# Editing a minibinder against a Chloroflexota NIPSNAP protein

The surface that the binder covered on this target, a NIPSNAP domain-containing protein from Chloroflexota, was a largely nonpolar patch where a helix lay beside strands and loops. The binder had 77 residues and met the patch with its third and fourth helices. All structures and binding outcomes here came from computation, not measurement.

Target sequence: MLFMLKETWPTKSSVDVGKVAVQILSMPLPSYVKMYGPFVTLGGDGIKVYTVYDAEKGHEEEWHKELMKQQAEHFGIEGFKSSVEVVLSVQDALPLVGLSL

Starting binder: SDEEELRRILRAAETDLAEFRRLARRFARRKGVSPRIAEFSISFIEGIFRALEASGDGDEADEEAALLFMKAFFSNS

Backbone model:
Amino acid sequence: MLFMLKETWPTKSSVDVGKVAVQILSMPLPSYVKMYGPFVTLGGDGIKVYTVYDAEKGHEEEWHKELMKQQAEHFGIEGFKSSVEVVLSVQDALPLVGLSL
Amino acid sequence: SDEEELRRILRAAETDLAEFRRLARRFARRKGVSPRIAEFSISFIEGIFRALEASGDGDEADEEAALLFMKAFFSNS
């Protein structure tokens, strides 16, 4: 199952976000999860980061809860915003509308 | 100082990403930073500089953010 993590914050909050990132990264990624990214862009509202996680079948809810816990570690960081969405690959999405690659 | 060295490393990221990676990895090893944190931070900083190049409109606040991230990633591990 693919999870899209989107994070945004104003540039002035970067030190606080960086400290949380180091804390999270100090823990090993579970063997049932693969990470793709970080993918970084800049905008008028500061820094935007996209990360994709692929959780193995049978671990989807466990990984979703862990992602939400990691976002909660940012509590109190000024202007920090995040979202976690379940997304489909093109290969998985097209059959739902009667198409294939 | 470590800050002066980090600023020198970041200047390499503006013009020579291969040199940036080499210098950043060397600094991370000297500071005892884990390879996972080091490689994540390198990819993150490369992403910032690629975004600055693509916009053609990056400012000093964005470059200062890159420095703050390097400090956070490499001074607390």

Binder helix 3 ran from target L25 past P38 to L42, while helix 4 lay along the target helix carrying V15, G18 and V22. Each design was made from the running best, initially the starting binder.

## G47I and D62V

Binder G47, in helix 3, grazed target V40, and D62, in helix 4, rested against target L42. With G47I and D62V, predicted affinity fell far below the running best. No reliable pose emerged. Isoleucine may have needed room that only glycine left, but either edit could have been responsible.

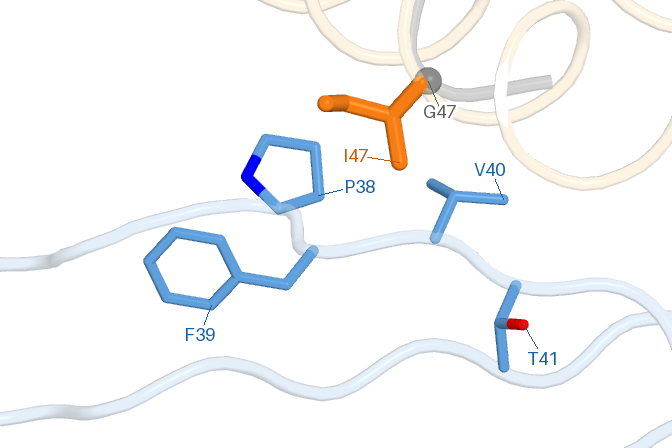
G47I laid onto the earlier pose near target P38, V40 and T41, with the old side chain gray, the new one orange and target residues blue. Here and below, any dashes link polar atoms that lie close in one sampled model; the text counts only contacts that most of the models share.

## R36E and L52I

In helix 3, R36 hydrogen-bonded to the backbone of target L25 and M27 and lay against L25 and L29, while L52 touched target L42. The R36E, L52I variant's predicted affinity sank far below the running best, and its placement was uncertain. Glutamate cannot donate arginine's hydrogen bonds, a plausible cause, although L52I was not tested separately.

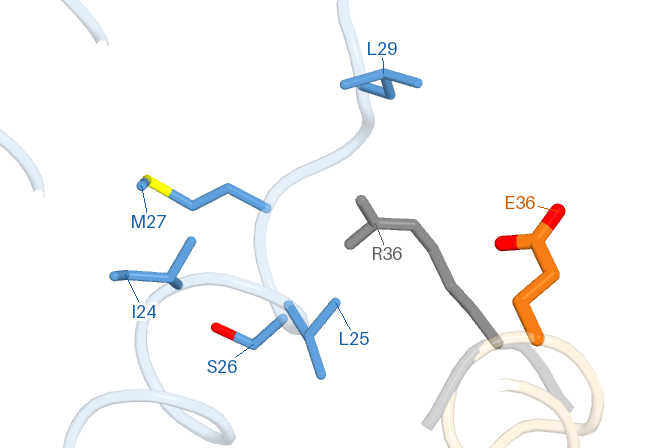
R36E laid onto the earlier pose near target L25, M27 and L29.

## A72V

A72, in helix 4, sat against target G18. Carrying A72V, the binder was predicted to attach about as firmly as before. Valine also reached target V15 and K19, so there seemed to be room for it but little reward. Alanine stayed.

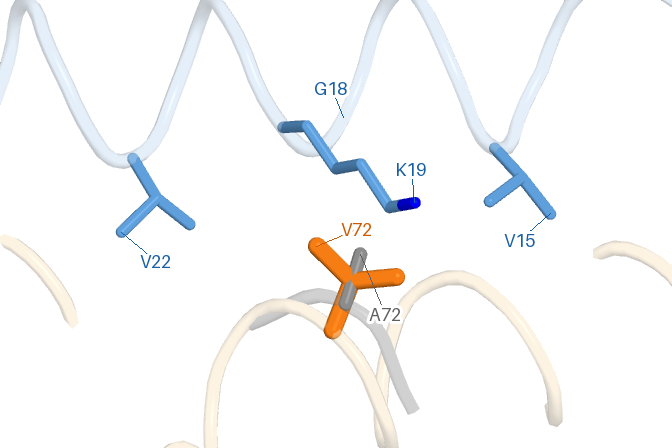
A72V with target V15, G18, K19 and V22.

## F73W

F73, in helix 4, leaned on target A21 and V22. For F73W, the computed result was a loss in binding relative to the running best. The variant could not be placed with confidence; the larger indole may have been too bulky against the target helix.

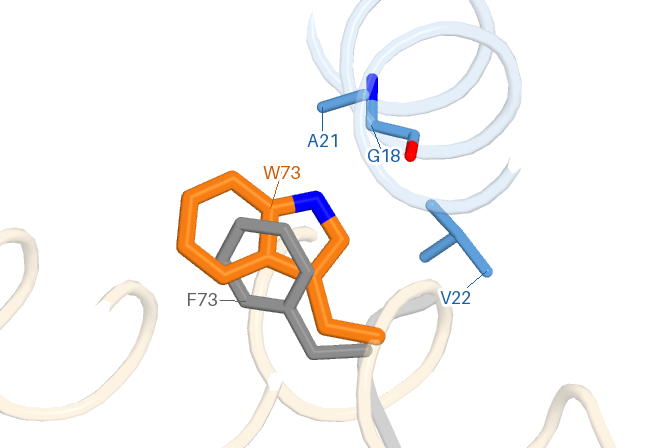
F73W with target G18, A21 and V22.

## S55R and D62F

S55, in helix 3, had no consistent contact, and D62 held a carboxylate against target L42. Once S55R and D62F were made, the modelled interaction was strengthened, and this became the running best. R55 touched L42, F62 spread across target T11, L42, G46 and I47, and binder F44 also reached I47. An aromatic ring plausibly suited this nonpolar corner better than an acid, though the pair shared the credit.

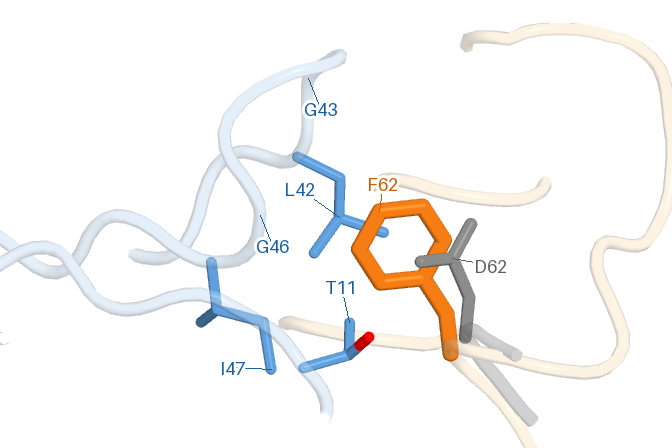
D62F with target T11, L42, G46 and I47.

## A61D and F73L

In helix 4, A61 brushed target T11, and F73 still met target A21 and V22. Relative to the running best, A61D with F73L strengthened the predicted association, and both were kept. D61 only brushed T11, L73 retained phenylalanine's partners, and binder F69 lost target S14. These contacts did not explain the gain.

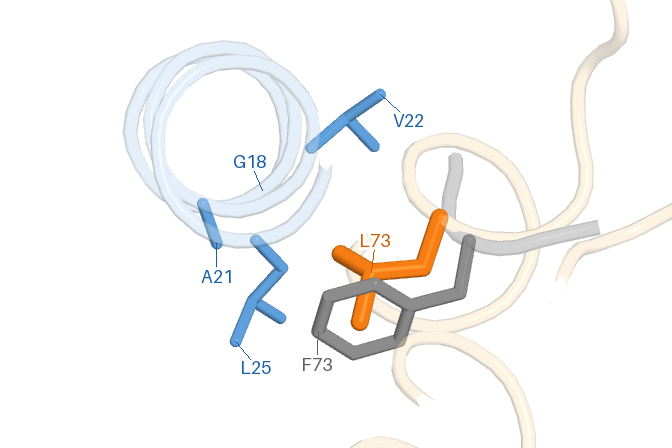
F73L with target G18, A21, V22 and L25.

## R55P and F62Y

R55 now only skimmed target L42 and G43, while F62 covered target T11, L42, G46 and I47. With R55P and F62Y, predicted affinity was lowered. Tyrosine kept those partners and added a hydrogen bond to the backbone of target G43; proline made no lasting contact. Proline may have disturbed helix 3 and masked any benefit from the hydroxyl.

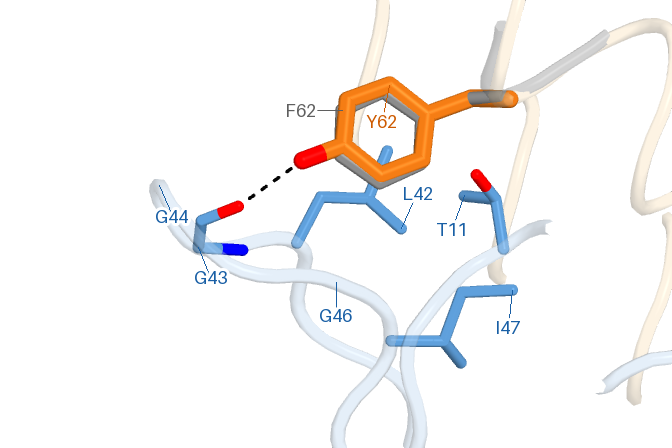
F62Y with target T11, L42, G43, G46 and I47.

## A65T and F69Q

In helix 4, A65 touched target T11, and F69 lay against target W9, V17 and G18. The A65T, F69Q variant's predicted affinity dropped below the running best. T65 kept T11, Q69 hydrogen-bonded to the backbone of target S14, and binder D61 bonded to T11. However, the ring's contacts disappeared, and binder L73 lost target V22. The new polar bonds apparently did not repay the lost packing.

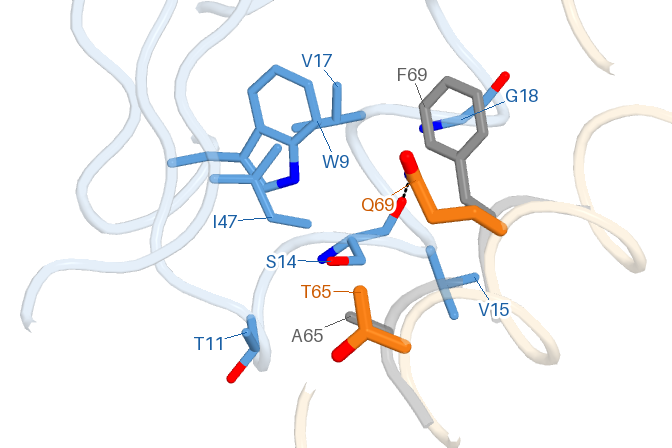
F69Q and A65T with target W9, T11, S14, V17 and G18.

## R55M

R55 lay just within reach of target L42 and G43. Carrying R55M, the binder was expected to attach less firmly. Yet methionine settled against L42, and binder N76 gained target V22. The contacts gave no reason for the loss; arginine's charge may have mattered.

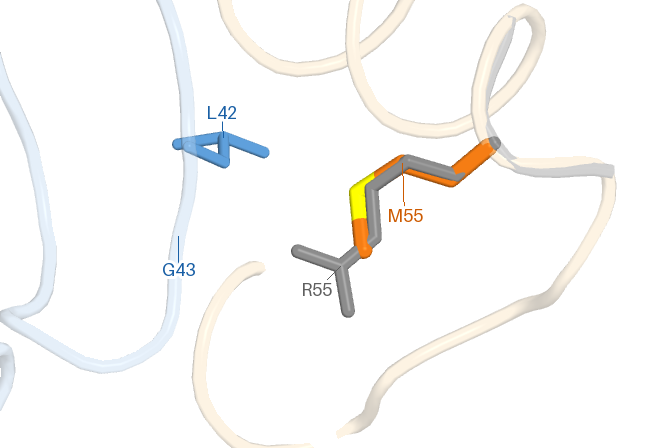
R55M with target L42 and G43.

## F69Y

The F69 ring met target W9, V17 and G18. For F69Y, the computed binding result was rough parity with the running best. Tyrosine kept the same partners, and binder N76 reached target V22. The ring seemed to do the work, with the hydroxyl adding little. Phenylalanine stayed.

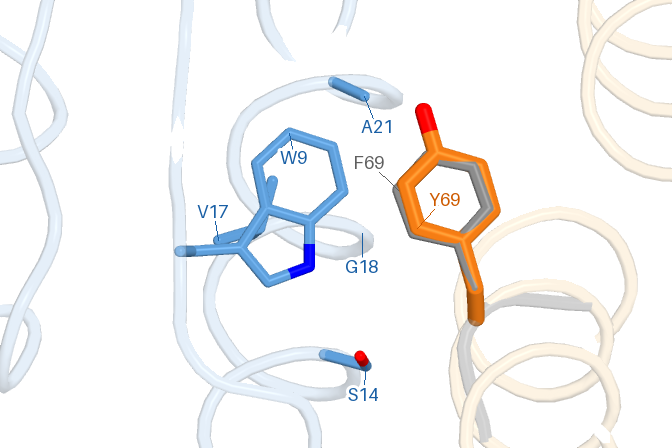
F69Y with target W9, V17 and G18.

## F62E

F62 spanned target T11, L42, G46 and I47. Once F62E was made, the modelled interaction was severely undermined. Glutamate retained only L42, although binder A51 gained target T41 and R55 drew closer to L42. This single edit supported the idea that the corner favored a broad ring over an acid.

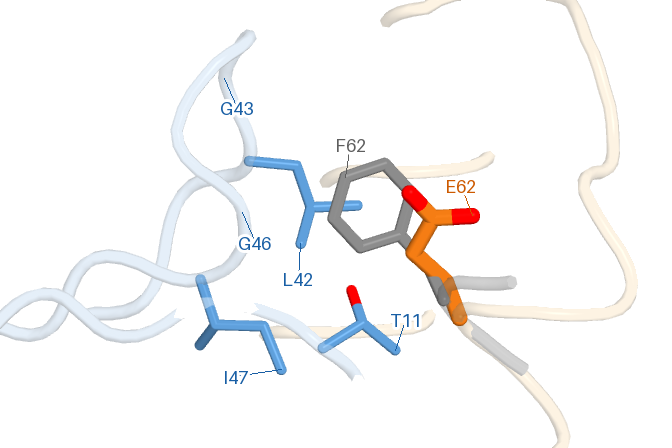
F62E with target T11, L42, G46 and I47.

## F40Y and L52D

In helix 3, F40 nestled among target L25, M35 and P38, and L52 touched target L42. Relative to the running best, F40Y with L52D weakened the predicted association. Y40 kept its neighbors, but D52 only grazed L42, which binder R55 now met more closely. A hydroxyl or a carboxylate in these greasy surroundings could each have cost something.

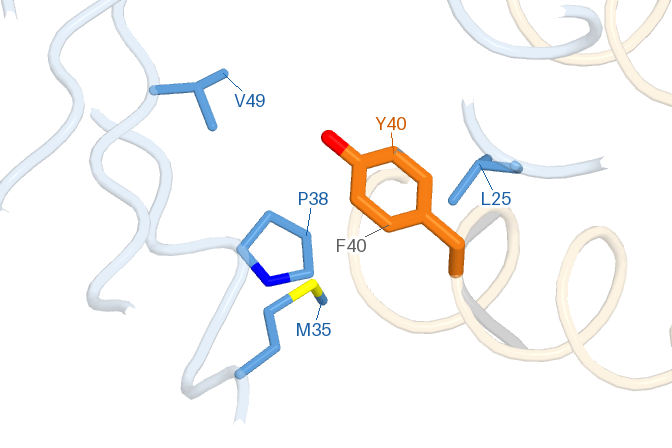
F40Y with target L25, M35 and P38.

## L52H and A72G

L52 rested on target L42, and A72 on target G18. With L52H and A72G, predicted affinity was sharply lowered. H52 made no steady contact, and G72 only skimmed the target helix. Binder F62 lost target T11, L42 and G46, while A51, A65 and L68 picked up target T41, I47 and T11, respectively. The pair seemed to have shifted the binder at the expense of its F62 anchor.

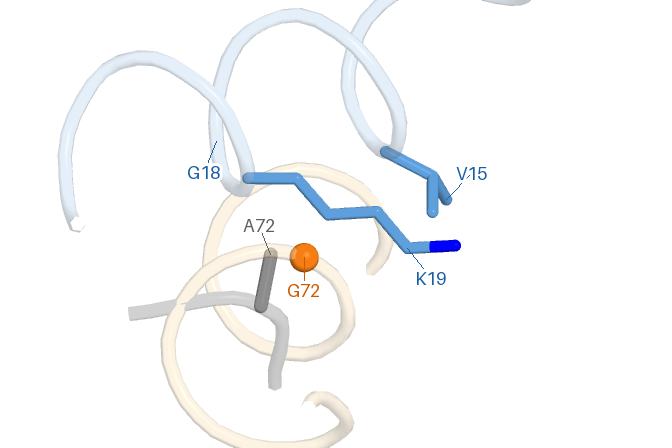
A72G with target V15, G18 and K19.

## R55G

R55 made only glancing contact with target L42 and G43. The R55G variant's predicted affinity fell below the running best. Glycine had no regular partner and may have loosened the helix. Since methionine had also fared worse, arginine probably offered something beyond helix stability and packing.

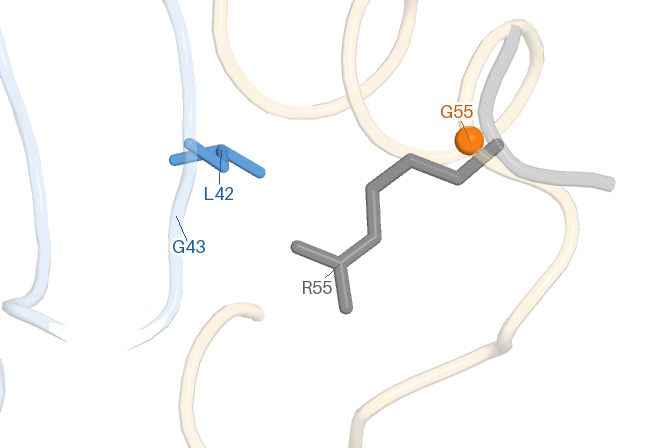
R55G with target L42 and G43.

## G47F and A51V

On one face of helix 3, G47 grazed target V40 and A51 touched target L42. Carrying G47F and A51V, the binder was predicted to attach far less firmly, and no dependable pose was found. As with G47I, added bulk may have held the helix off the target strand, though neither design isolated position 47.

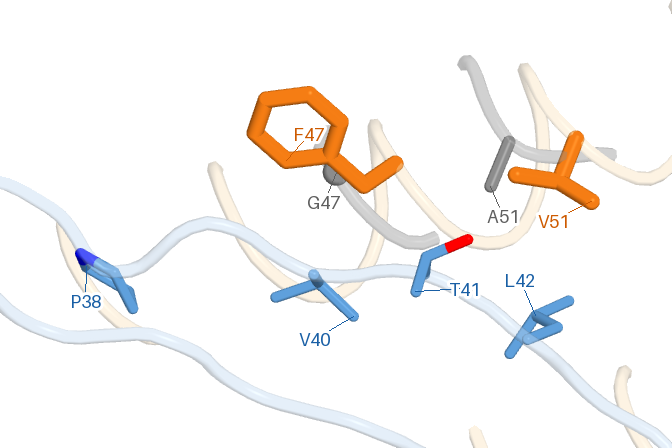
A51V and G47F with target P38, V40, T41 and L42.

## A65G

The methyl of A65 pressed against target T11. For A65G, the computed binding result was a gain, making this the running best. Glycine only brushed target T11 and S14, but binder D61 now lay against T11 and hydrogen-bonded to it, and R55 settled on target L42. Removing the methyl may have let helix 4 seat better. The D61 bond alone was probably insufficient, having also appeared in the A65T, F69Q design.

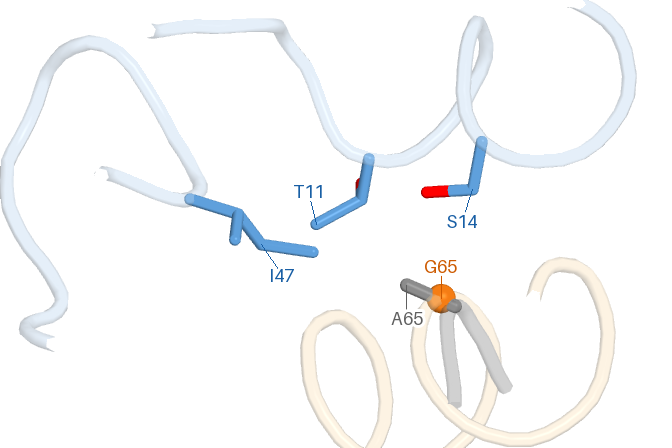
A65G with target T11, S14 and I47.

## R55V and F69V

R55 now rested on target L42, and F69 on target W9, V17, G18 and A21. Once R55V and F69V were made, the modelled interaction was greatly undermined. V55 had no stable contact, and V69 reached only target S14. Binder D61 lost target T11, and L73 traded target G18 for A21. Valine was probably too short at one or both positions.

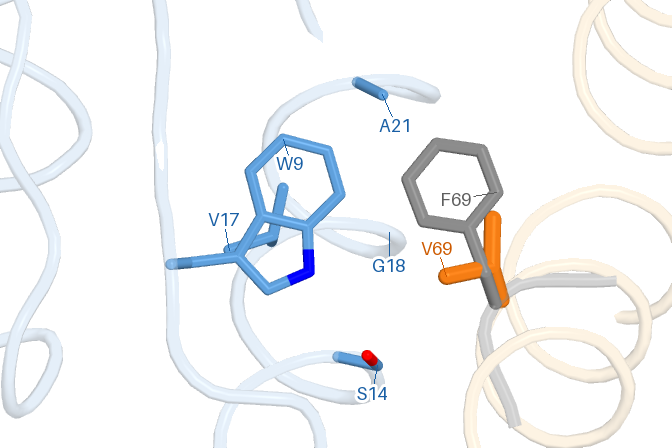
F69V with target W9, S14, V17, G18 and A21.

## F44V

F44, in helix 3, reached target W9, V40, I47 and V49. Relative to the running best, F44V strengthened the predicted association and was carried forward. Valine touched only target P38, but binder I37 gained target V22, and binder I48 moved from target V40 to L42. Despite its broad contacts, the ring may have kept helix 3 from settling.

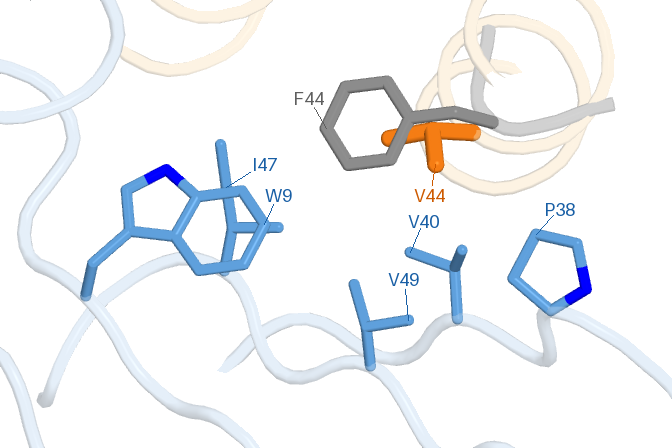
F44V with target W9, P38, V40, I47 and V49.

## L52M and A72G

L52 touched target L42, and A72 lay against target V15 and G18. With L52M and A72G, predicted affinity was lowered. Both new residues made only faint contact, and binder I48 lost target I47, though L68 gained target S14. Looser packing at either site could explain the loss.

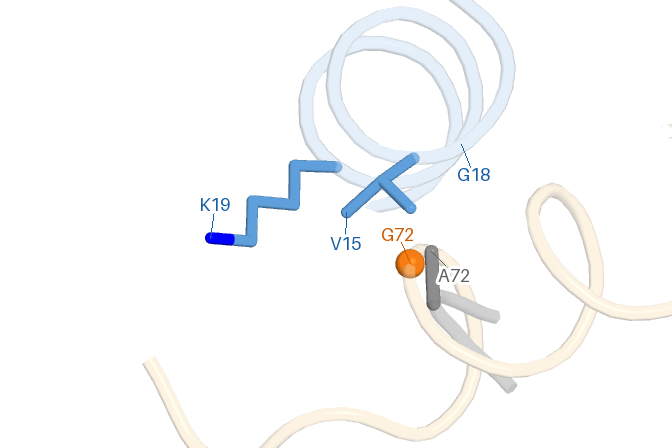
A72G with target V15, G18 and K19.

## The final design

The best design overall carried F44V, S55R, A61D, D62F, A65G and F73L. It was predicted to bind far better than the start, with a confidently modelled interface.

Final binder: SDEEELRRILRAAETDLAEFRRLARRFARRKGVSPRIAEFSISVIEGIFRALEARGDGDEDFEEGALLFMKALFSNS

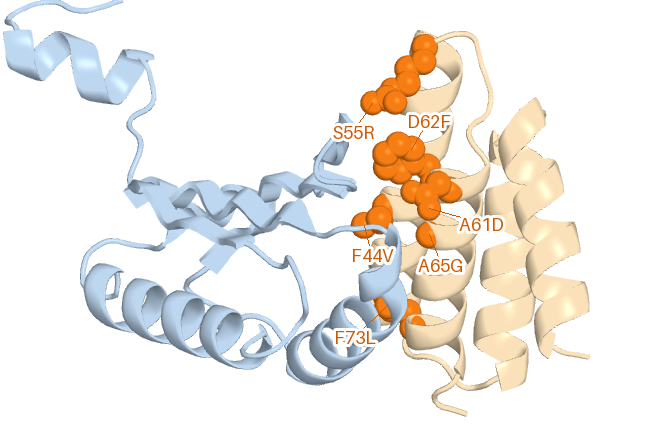
The final complex, with the target pale blue, the binder pale orange and side chains that differ from the start as orange spheres.

## What this target wants

The predictions favored nonpolar packing with carefully placed bulk. In binder helix 4, that meant phenylalanine at 62, against target T11, L42, G46 and I47, and an aromatic ring at 69, against target W9, V17 and G18. Glycine was favored at 65, beside the D61 hydrogen bond to target T11. Alanine or valine served at 72, and leucine at 73.

In helix 3, the favored design kept R36 bonded to the backbone of target L25 and M27, I37 and F40 around L25, and I48, A51 and L52 on target L42. Valine was preferred to phenylalanine at 44, and arginine to methionine or glycine at 55, although R55 was not a firm contact in the final model.

The predictions argued directly against glutamate at 62 and tryptophan at 73. On the weaker evidence of paired edits, they also disfavored bulk at 47 and 51, an acid at 36, replacing L52, losing the ring at 69, and glycine at 72. Extra contacts or hydrogen bonds did not by themselves improve predicted binding, and at 44 and 65 the smaller residue did better.